The target was Flavodoxin-like domain-containing protein.

Target sequence: MNRAVVYYSLSGNTKEAAKVIARKLGAKIFEIDLVKPLPKNTVRQMIVGGMQSTFGRRPKIKGVPDNIDYYDEIILGMPVWAGMPASPVNTFIKNYGVADKIDAVFTFSGGGDNDRCLLQLSKSLKNLKNQVALADRNSNAAKDNQEKLEKFVMSIK

Starting minibinder sequence: GDEEAERLLSELERGMPEYADPGEVDDDLEDRLADIQVSLLKFFKENPEAKEQKARFERTLRKYFR

Folding the sequences together gives this model.
């Protein structure tokens, strides 16, 4: 079983979880990112990121390995923006021919909810078996992150 | 001013449906629409009496940002 963790991270929360998941699963880890970065100003960043996610935009991305097809199983990590998947994730799902291999997702949001995001992902990810909704570090709901993450990893193993 | 807010609202109303269309990301349109929103947010913070223009702004956003 050749596993990859693929993730996009803006604030570091998703990156930290991706590292833990990859270590526990013995998976390769790949960070994807936007070719055109989001604005550095916080208000503009939220507006641009929210527009991209709301309208299902597929901005150009980098960091996907040439051999992504080698992997049998992909665990996909993302922040939730405006209730939707972060836009780089849309590009990854649509443009790299690996949607059928994405059978697990993990998400970060302010409140630790991903219901709308998961509904949207399920339209494209037909083999999705496992998911976990994690909360950003500053949220009170983040106290449950470690237990949720451990259960998520155990369900994949 | 008030005339500038009217221009920005009109431009937002024209640009949002174009941005919402499927297809390649237009970086110039995206950047301009973000600039418009920042400018209008600042205008409404500085001009709380502009209630009808603010309602128009919010209706446009609600139409596209469900």
């Amino acid at each position: 079983m050749n596993r990859a963790v693929v993730y996009y991270s803006l604030s570091g929360n998703t990156k930290e979880a991706a590292k833990v998941i990859a270590r526990k699963l013995g998976a390769k880890i790949f960070e994807i990112d936007l070719v055109k970065p989001l604005p550095k100003n916080t208000v503009r960043q939220m507006i641009v990121g929210g527009m991209q996610s709301t309208f299902g935009r597929r901005p150009k991305i980098k960091g996907v390995p040439d051999n992504i097809d080698y992997y049998d199983e992909i665990i996909l990590g993302m922040p939730v923006w405006a209730g939707m998947p972060a836009s780089p994730v849309n590009t990854f799902i649509k443009n790299y021919g690996v949607a059928d291999k994405i059978d697990a997702v993990f998400t970060f949001s302010g409140g630790g909810d991903n219901d709308r995001c998961l509904l949207q992902l399920s339209k494209s990810l037909k083999n999705l078996k496992n998911q976990v909704a994690l909360a950003d570090r500053n949220s009170n709901a983040a106290k449950d992150n470690q237990e949720k993450l451990e259960k998520f990893v155990m369900s994949i193993k | 001013g008030d005339e500038e807010a009217e221009r920005l609202l009109s431009e937002l109303e024209r640009g949002m449906p174009e941005y919402a269309d499927p297809g390649e990301v237009d970086d110039d349109l995206e950047d301009r629409l973000a600039d418009i929103q920042v400018s209008l947010l600042k205008f409404f913070k500085e001009n709380p009496e502009a209630k009808e223009q603010k309602a128009r702004f919010e209706r446009t956003l609600r139409k596209y940002f469900r």

Every structure and outcome here was predicted, and none was measured.

## Candidate 1

Y19→F + E24→P + D31→E + F65→L made the design far less likely to bind, by the model. Binder D31 had formed a salt bridge with target K36, whereas the longer E31 only grazed target R44. F19 and L65 kept their predecessors' partners, and position 24 still had no stable contact. The lost charge pair and the missing ring at 65 were both plausible costs.

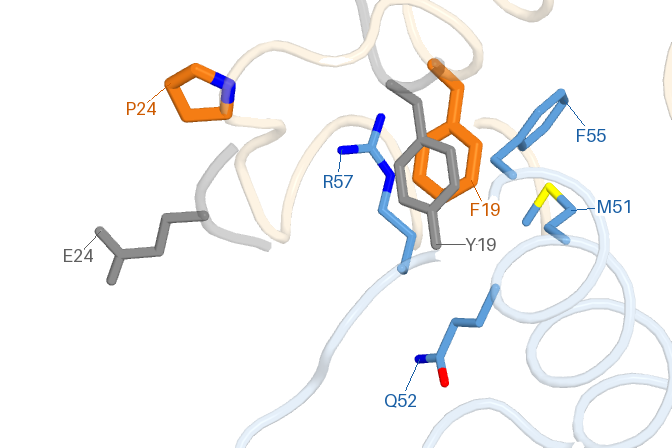
Y19→F + E24→P near target M51, F55 and R57, with old side chains gray, new ones orange and target residues blue. Here and below, any dashes link polar atoms that lie close in one sampled model; the text counts only contacts that most of the models share.

## Candidate 2

With V25→L + E30→D + R66→P, predicted binding was less likely than for the start. The shorter D30 still hydrogen-bonded to target Q52 but no longer packed against it, L25 stayed on target R57, and P66 removed a positive charge near target R116. Binder M16 and A34 gained packing, so the contacts did not readily explain the decline.

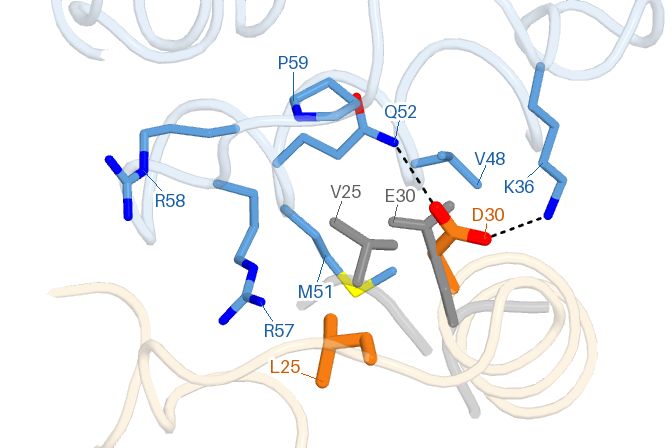
E30→D + V25→L with target V48, Q52 and R57.

## Candidate 3

P22→S + D27→Y + K54→R + R66→P raised the modelled likelihood of binding, and this candidate replaced the start as the reference. Y27 traded a salt bridge with target K36 for packing against it, as an aromatic ring can along a lysine's carbon chain. S22 hydrogen-bonded to target R57, while binder G23 lost its backbone bond there and binder V25 reached target P59. P66 removed the like-charge pairing with target R116, and R54 made no lasting contact. No single change could be credited.

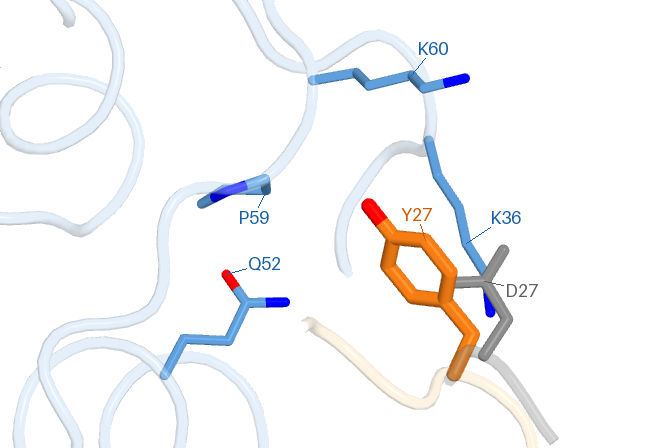
D27→Y beside target K36, P59 and K60.

## Candidate 4

D2→K + P17→A + A20→R was more likely to bind, by the model, and became the reference. Like the alanine before it, R20 in helix 1 lay against target F55, but it added a backbone hydrogen bond to target R57. Binder E24 gained such a bond too, as S22 lost its own hydrogen bond, and binder M16 and E30 settled onto target M51. With K2 and A17 off the interface, R20 was the likeliest contributor, though it was not tested alone.

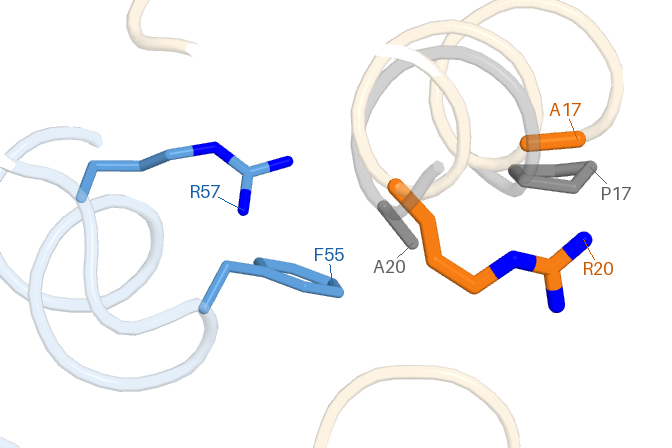
A20→R + P17→A with target F55 and R57.

## Candidate 5

The model judged Y19→K + A34→E + D35→N + F65→L far less likely to bind. It found no reliable placement, so the new contacts were unknown. In the reference, binder Y19 and F65 had covered target M51 and F55, A34 had met target I47, and D35 had paired with target R44. Putting charges against nonpolar surface while removing a charge partner probably suited this site poorly.

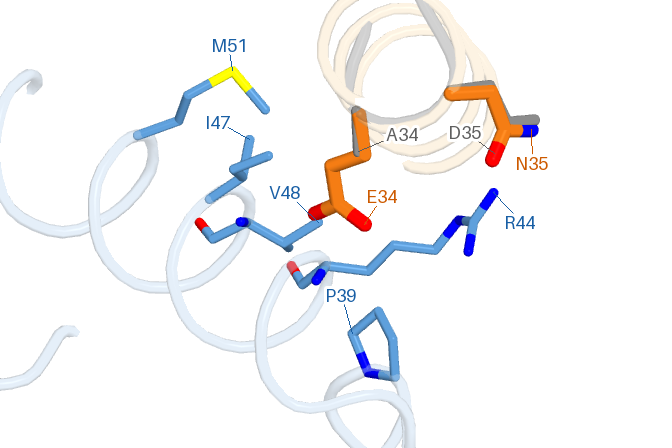
A34→E + D35→N, laid onto the reference pose, near target R44, I47 and V48.

## Candidate 6

Y27→A + V38→L + F65→A lowered the predicted chance of binding. In the current reference, Y27 lay against target K36 and P59 and hydrogen-bonded to the backbone of target K60; A27 kept only K36. A65 gave up target M51 and F55 and just brushed T54. L38 spread from target R44 onto V43 and I47, but this apparently could not offset the missing rings and binder D31's lost salt bridge.

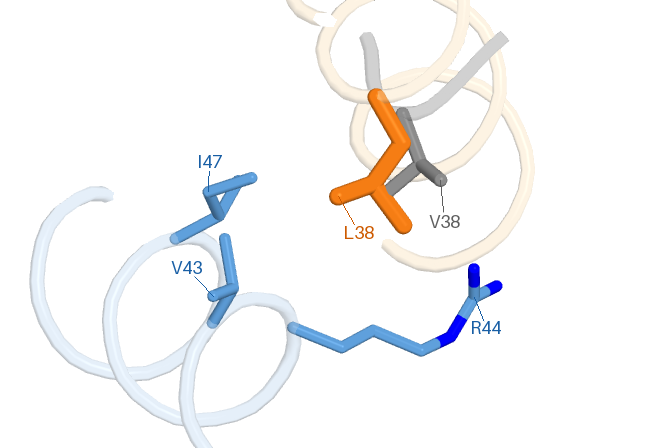
V38→L beside target V43, R44 and I47.

## Candidate 7

After S10→D + S22→I + V25→Q + R32→K, modelled binding was about as likely as before, and the reference stood. Loop residue Q25 kept target P59 but let go of R57. Binder positions 10 and 32 had no stable target contact, and 22 only a glancing one, which may explain the tolerance.

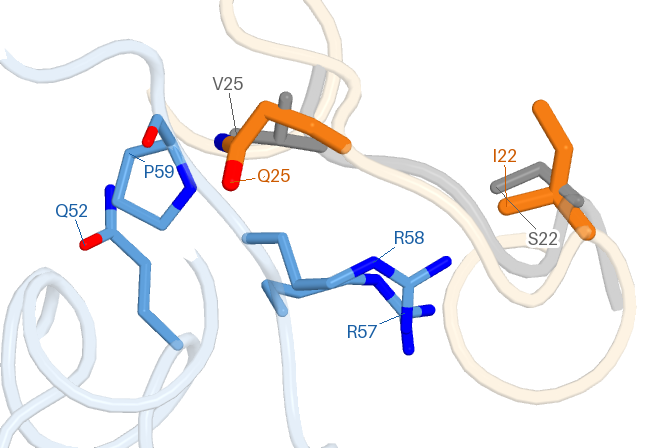
V25→Q + S22→I near target R57, R58 and P59.

## Candidate 8

V25→E + E30→D + L41→M left the predicted likelihood of binding about level and was not kept. E25 added packing on target R58 and a hydrogen bond to its backbone, and M41 made fuller contact with target V43. D30 stopped packing against target M51 and Q52 but retained the Q52 hydrogen bond. Gains and losses either cancelled or mattered little.

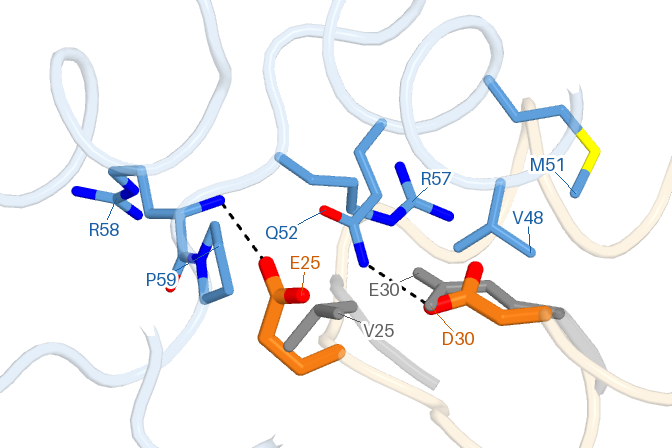
V25→E + E30→D with target M51, Q52 and R58.

## Candidate 9

For M16→A + E30→Q + V38→Y, the computed chance of binding fell steeply. M16 in helix 1 had covered target M51 and F55, and A16 reached neither. Q30 kept the hydrogen bond to target Q52 but left M51, while Y38 added target V43. Lost nonpolar cover was a plausible cause, though the altered charge at 30 and bulk at 38 could have contributed.

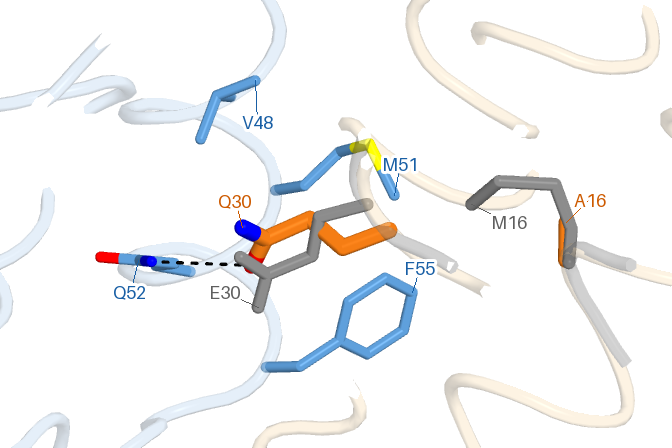
E30→Q + M16→A near target M51, Q52 and F55.

## Candidate 10

Y19→F + S22→L + E24→Q + L41→V was less likely to bind than the reference, by the model. F19 and Q24 preserved the earlier contacts, including backbone bonds to target R57, and L22 and V41 shed only marginal ones. Binder E30 left target M51 and binder A34 left target I47, but both had done so harmlessly in candidate 7. The contacts offered no clear explanation.

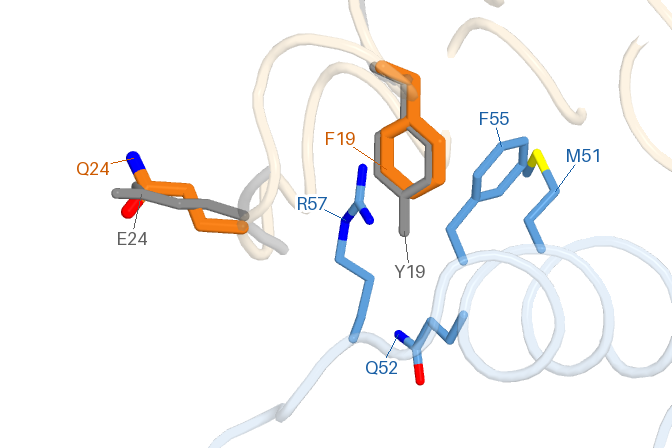
Y19→F + E24→Q beside target M51, F55 and R57.

## Candidate 11

Binding became much less likely in the model with Y19→H + S22→E + Y27→P + L33→Q, and no dependable pose emerged. Binder Y19 and L33 had both rested on target M51, which their more polar replacements probably suited less well. Proline also removed the ring and hydroxyl that Y27 had presented to target K36, P59 and K60.

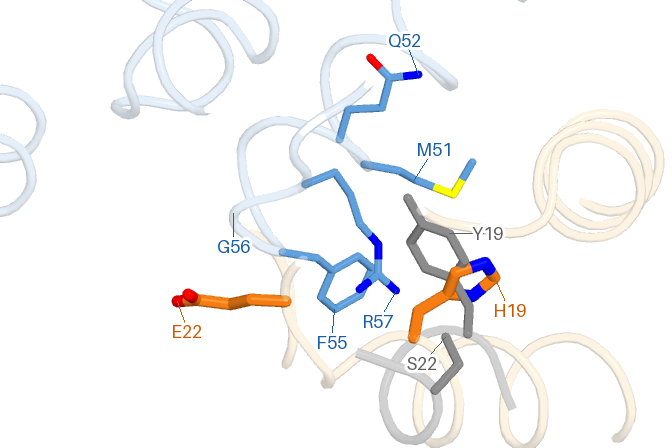
Y19→H + S22→E with target M51, F55 and R57.

## Candidate 12

L12→F + V25→L + D28→E + E30→D made little difference to the predicted chance of binding, so the reference was retained. F12 and E28 stayed off the interface, L25 held target P59 without R57, and D30 kept target V48 and the Q52 hydrogen bond. Binder positions 16 and 30 both lost target M51, suggesting that those particular contacts were dispensable.

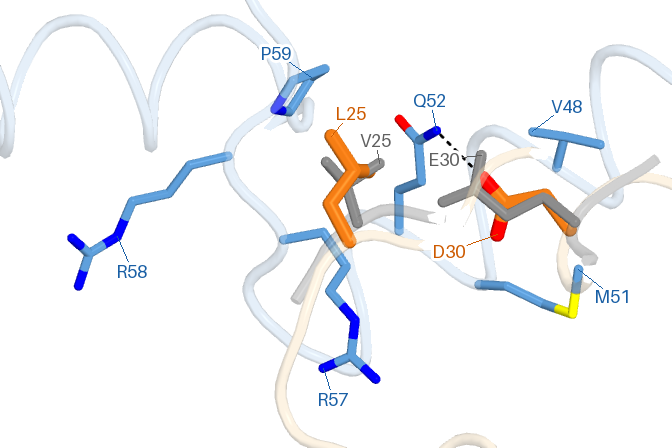
E30→D + V25→L near target V48, Q52 and P59.

## Candidate 13

The model rated M16→T + E30→P + Y64→F far less likely to bind. P30 lost the hydrogen bond to target Q52 and only skimmed V48 and M51. T16 kept target F55 but not M51, and F64 stayed on F55. Proline lacks the amide hydrogen that helices rely on, so it may have disturbed helix 2; in the preceding loop, binder E24 and V25 also lost contacts.

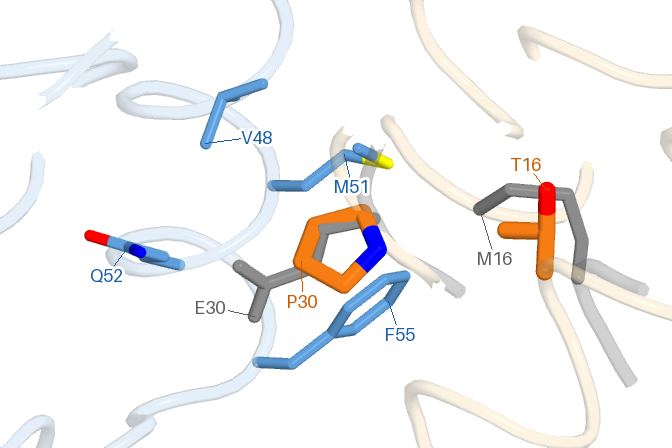
E30→P + M16→T with target V48, M51, Q52 and F55.

## Candidate 14

R20→A + V25→Q + D28→E + Q53→H reduced the modelled likelihood of binding. A20 still met target F55 but lacked the backbone bond to target R57, and Q25 kept only target P59. The changes at 25 and 28 had appeared in neutral candidates, and binder position 53 made no stable contact. This pointed to the loss of R20 without proving it responsible.

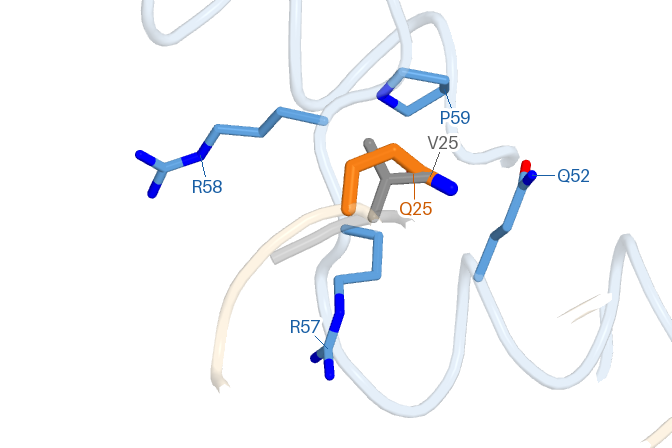
V25→Q beside target R57, R58 and P59.

## Candidate 15

With R20→M + G23→L + F65→W, the design was predicted to be much less likely to bind. M20 stayed on target F55 but lost the backbone bond to R57, which L23, like the glycine, hardly touched. Near the binder's C-terminus, the larger W65 gained target G50 and left F55. Tryptophan may have fitted poorly, compounding the loss at position 20.

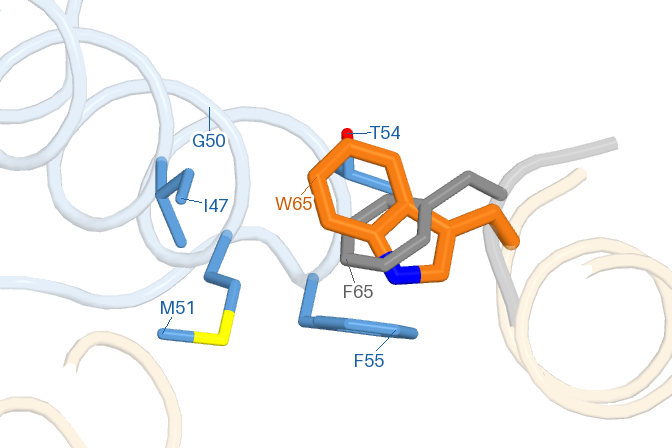
F65→W near target G50, M51, T54 and F55.

## Candidate 16

Y27→T + A34→P + D35→L sharply cut the computed chance of binding, and the binder could not be placed with confidence. All these changes lay in helix 2. They removed the ring that had met target K36 and P59, put proline opposite target I47, and took away the acid paired with target R44. Both helix distortion and lost contacts were plausible causes.

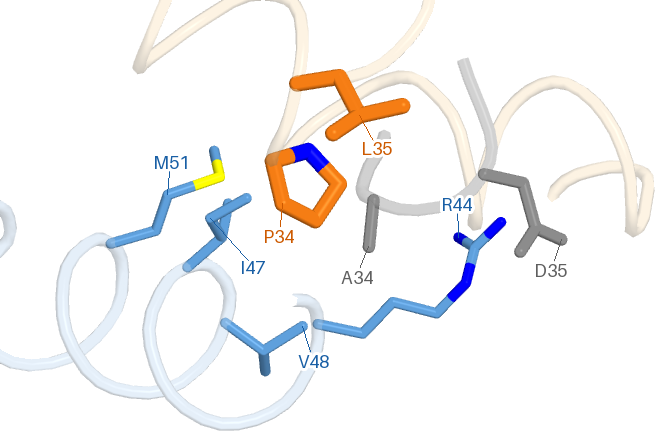
A34→P + D35→L with target R44, I47 and V48.

## Candidate 17

By the model, R20→K + E24→D + L33→A + Y64→L made binding less likely. K20 kept the positive charge but not the backbone bond to target R57, hinting that charge alone could not replace arginine. D24 retained its bond, A33 still met target M51, and L64 stayed on target F55 while adding a backbone bond to T54. The smaller side chains at 33 and 64 may nonetheless have filled the interface less well.

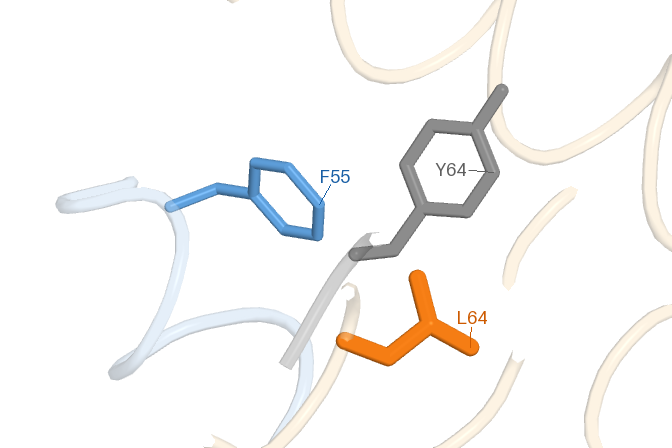
Y64→L beside target F55.

## Candidate 18

Y19→L + G23→M + E24→K + L41→F came out far less likely to bind in the prediction. L19 kept target M51, F55 and the backbone bond to R57, but no longer packed against that arginine. K24 lost its backbone bond and brought a like charge near the same residue. M23 made no lasting contact, and F41 reached target I47. A poorer fit around target R57 was a reasonable inference.

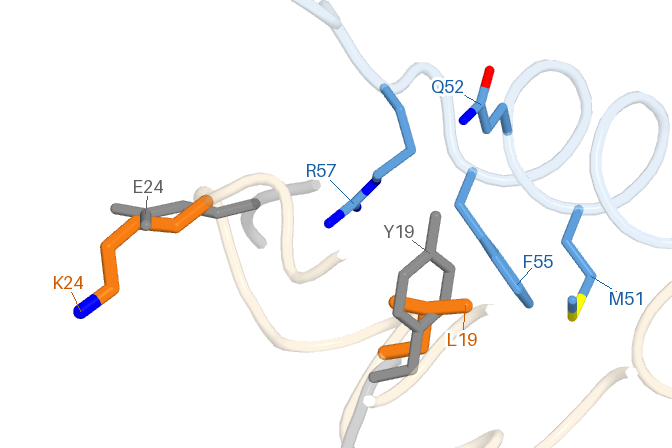
Y19→L + E24→K near target M51, F55 and R57.

## Candidate 19

For E30→P + D35→F + L41→M, modelled binding was much less likely, with no trustworthy pose. Binder E30 had hydrogen-bonded to target Q52 and D35 had formed a salt bridge with target R44, roles that neither new side chain could fill. Since M41 had been tolerated in candidate 8, suspicion fell on the helix proline and the lost acid at 35.

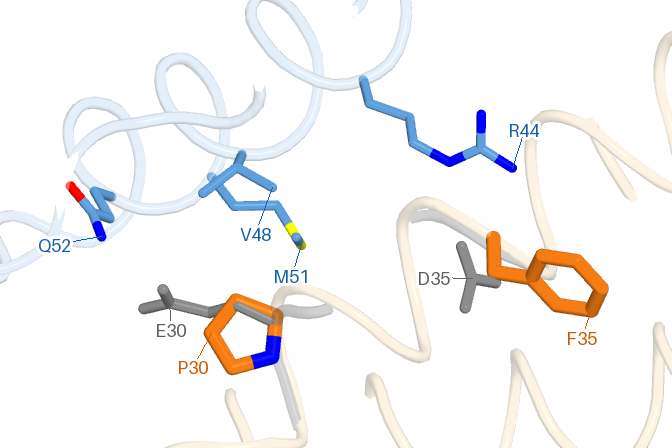
E30→P + D35→F, laid onto the reference pose, with target R44, V48 and Q52.

## What the predictions favored

Candidate 4 was the best design, predicted to be far more likely to bind than the start, with a confidently modelled interface. It carried D2→K + P17→A + A20→R + P22→S + D27→Y + K54→R + R66→P.

Final sequence: GKEEAERLLSELERGMAEYRDSGEVDYDLEDRLADIQVSLLKFFKENPEAKEQRARFERTLRKYFP

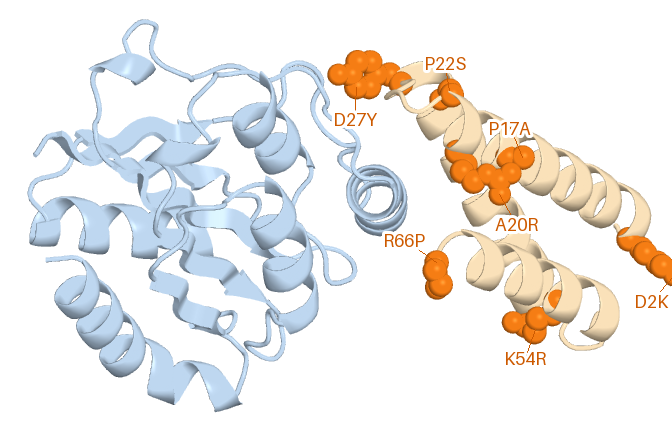
The final complex, with the target pale blue, the binder pale orange and side chains that differ from the start as orange spheres.

Because changes always came in groups, the preferences at single positions were inferences. The predictions favored nonpolar cover over target M51 and F55, supplied by methionine at binder position 16, leucine at 33 and the aromatic rings of Y19, Y64 and F65. Beside this patch, target R57 was held by backbone hydrogen bonds with binder Y19, R20 and E24. Arginine suited position 20 best, as alanine, methionine and lysine each lacked that bond.

Along helix 2, the model favored tyrosine at 27 against target K36, P59 and K60, glutamate or aspartate at 30 to hydrogen-bond with target Q52, and aspartate at 35 opposite target R44. Binder D31 paired with target K36, while binder A34, Q37 and V38 lined target I47 and R44. Positions 22 and 25 accepted some variety, and extra contacts at 25, 38 or 41 brought no evident gain.

The predictions disfavored candidates that put proline at binder positions 30 or 34, removed the acid at 35, replaced Y19 or F65, or made the side chains around target M51 and F55 markedly smaller or more polar at positions 16 and 33.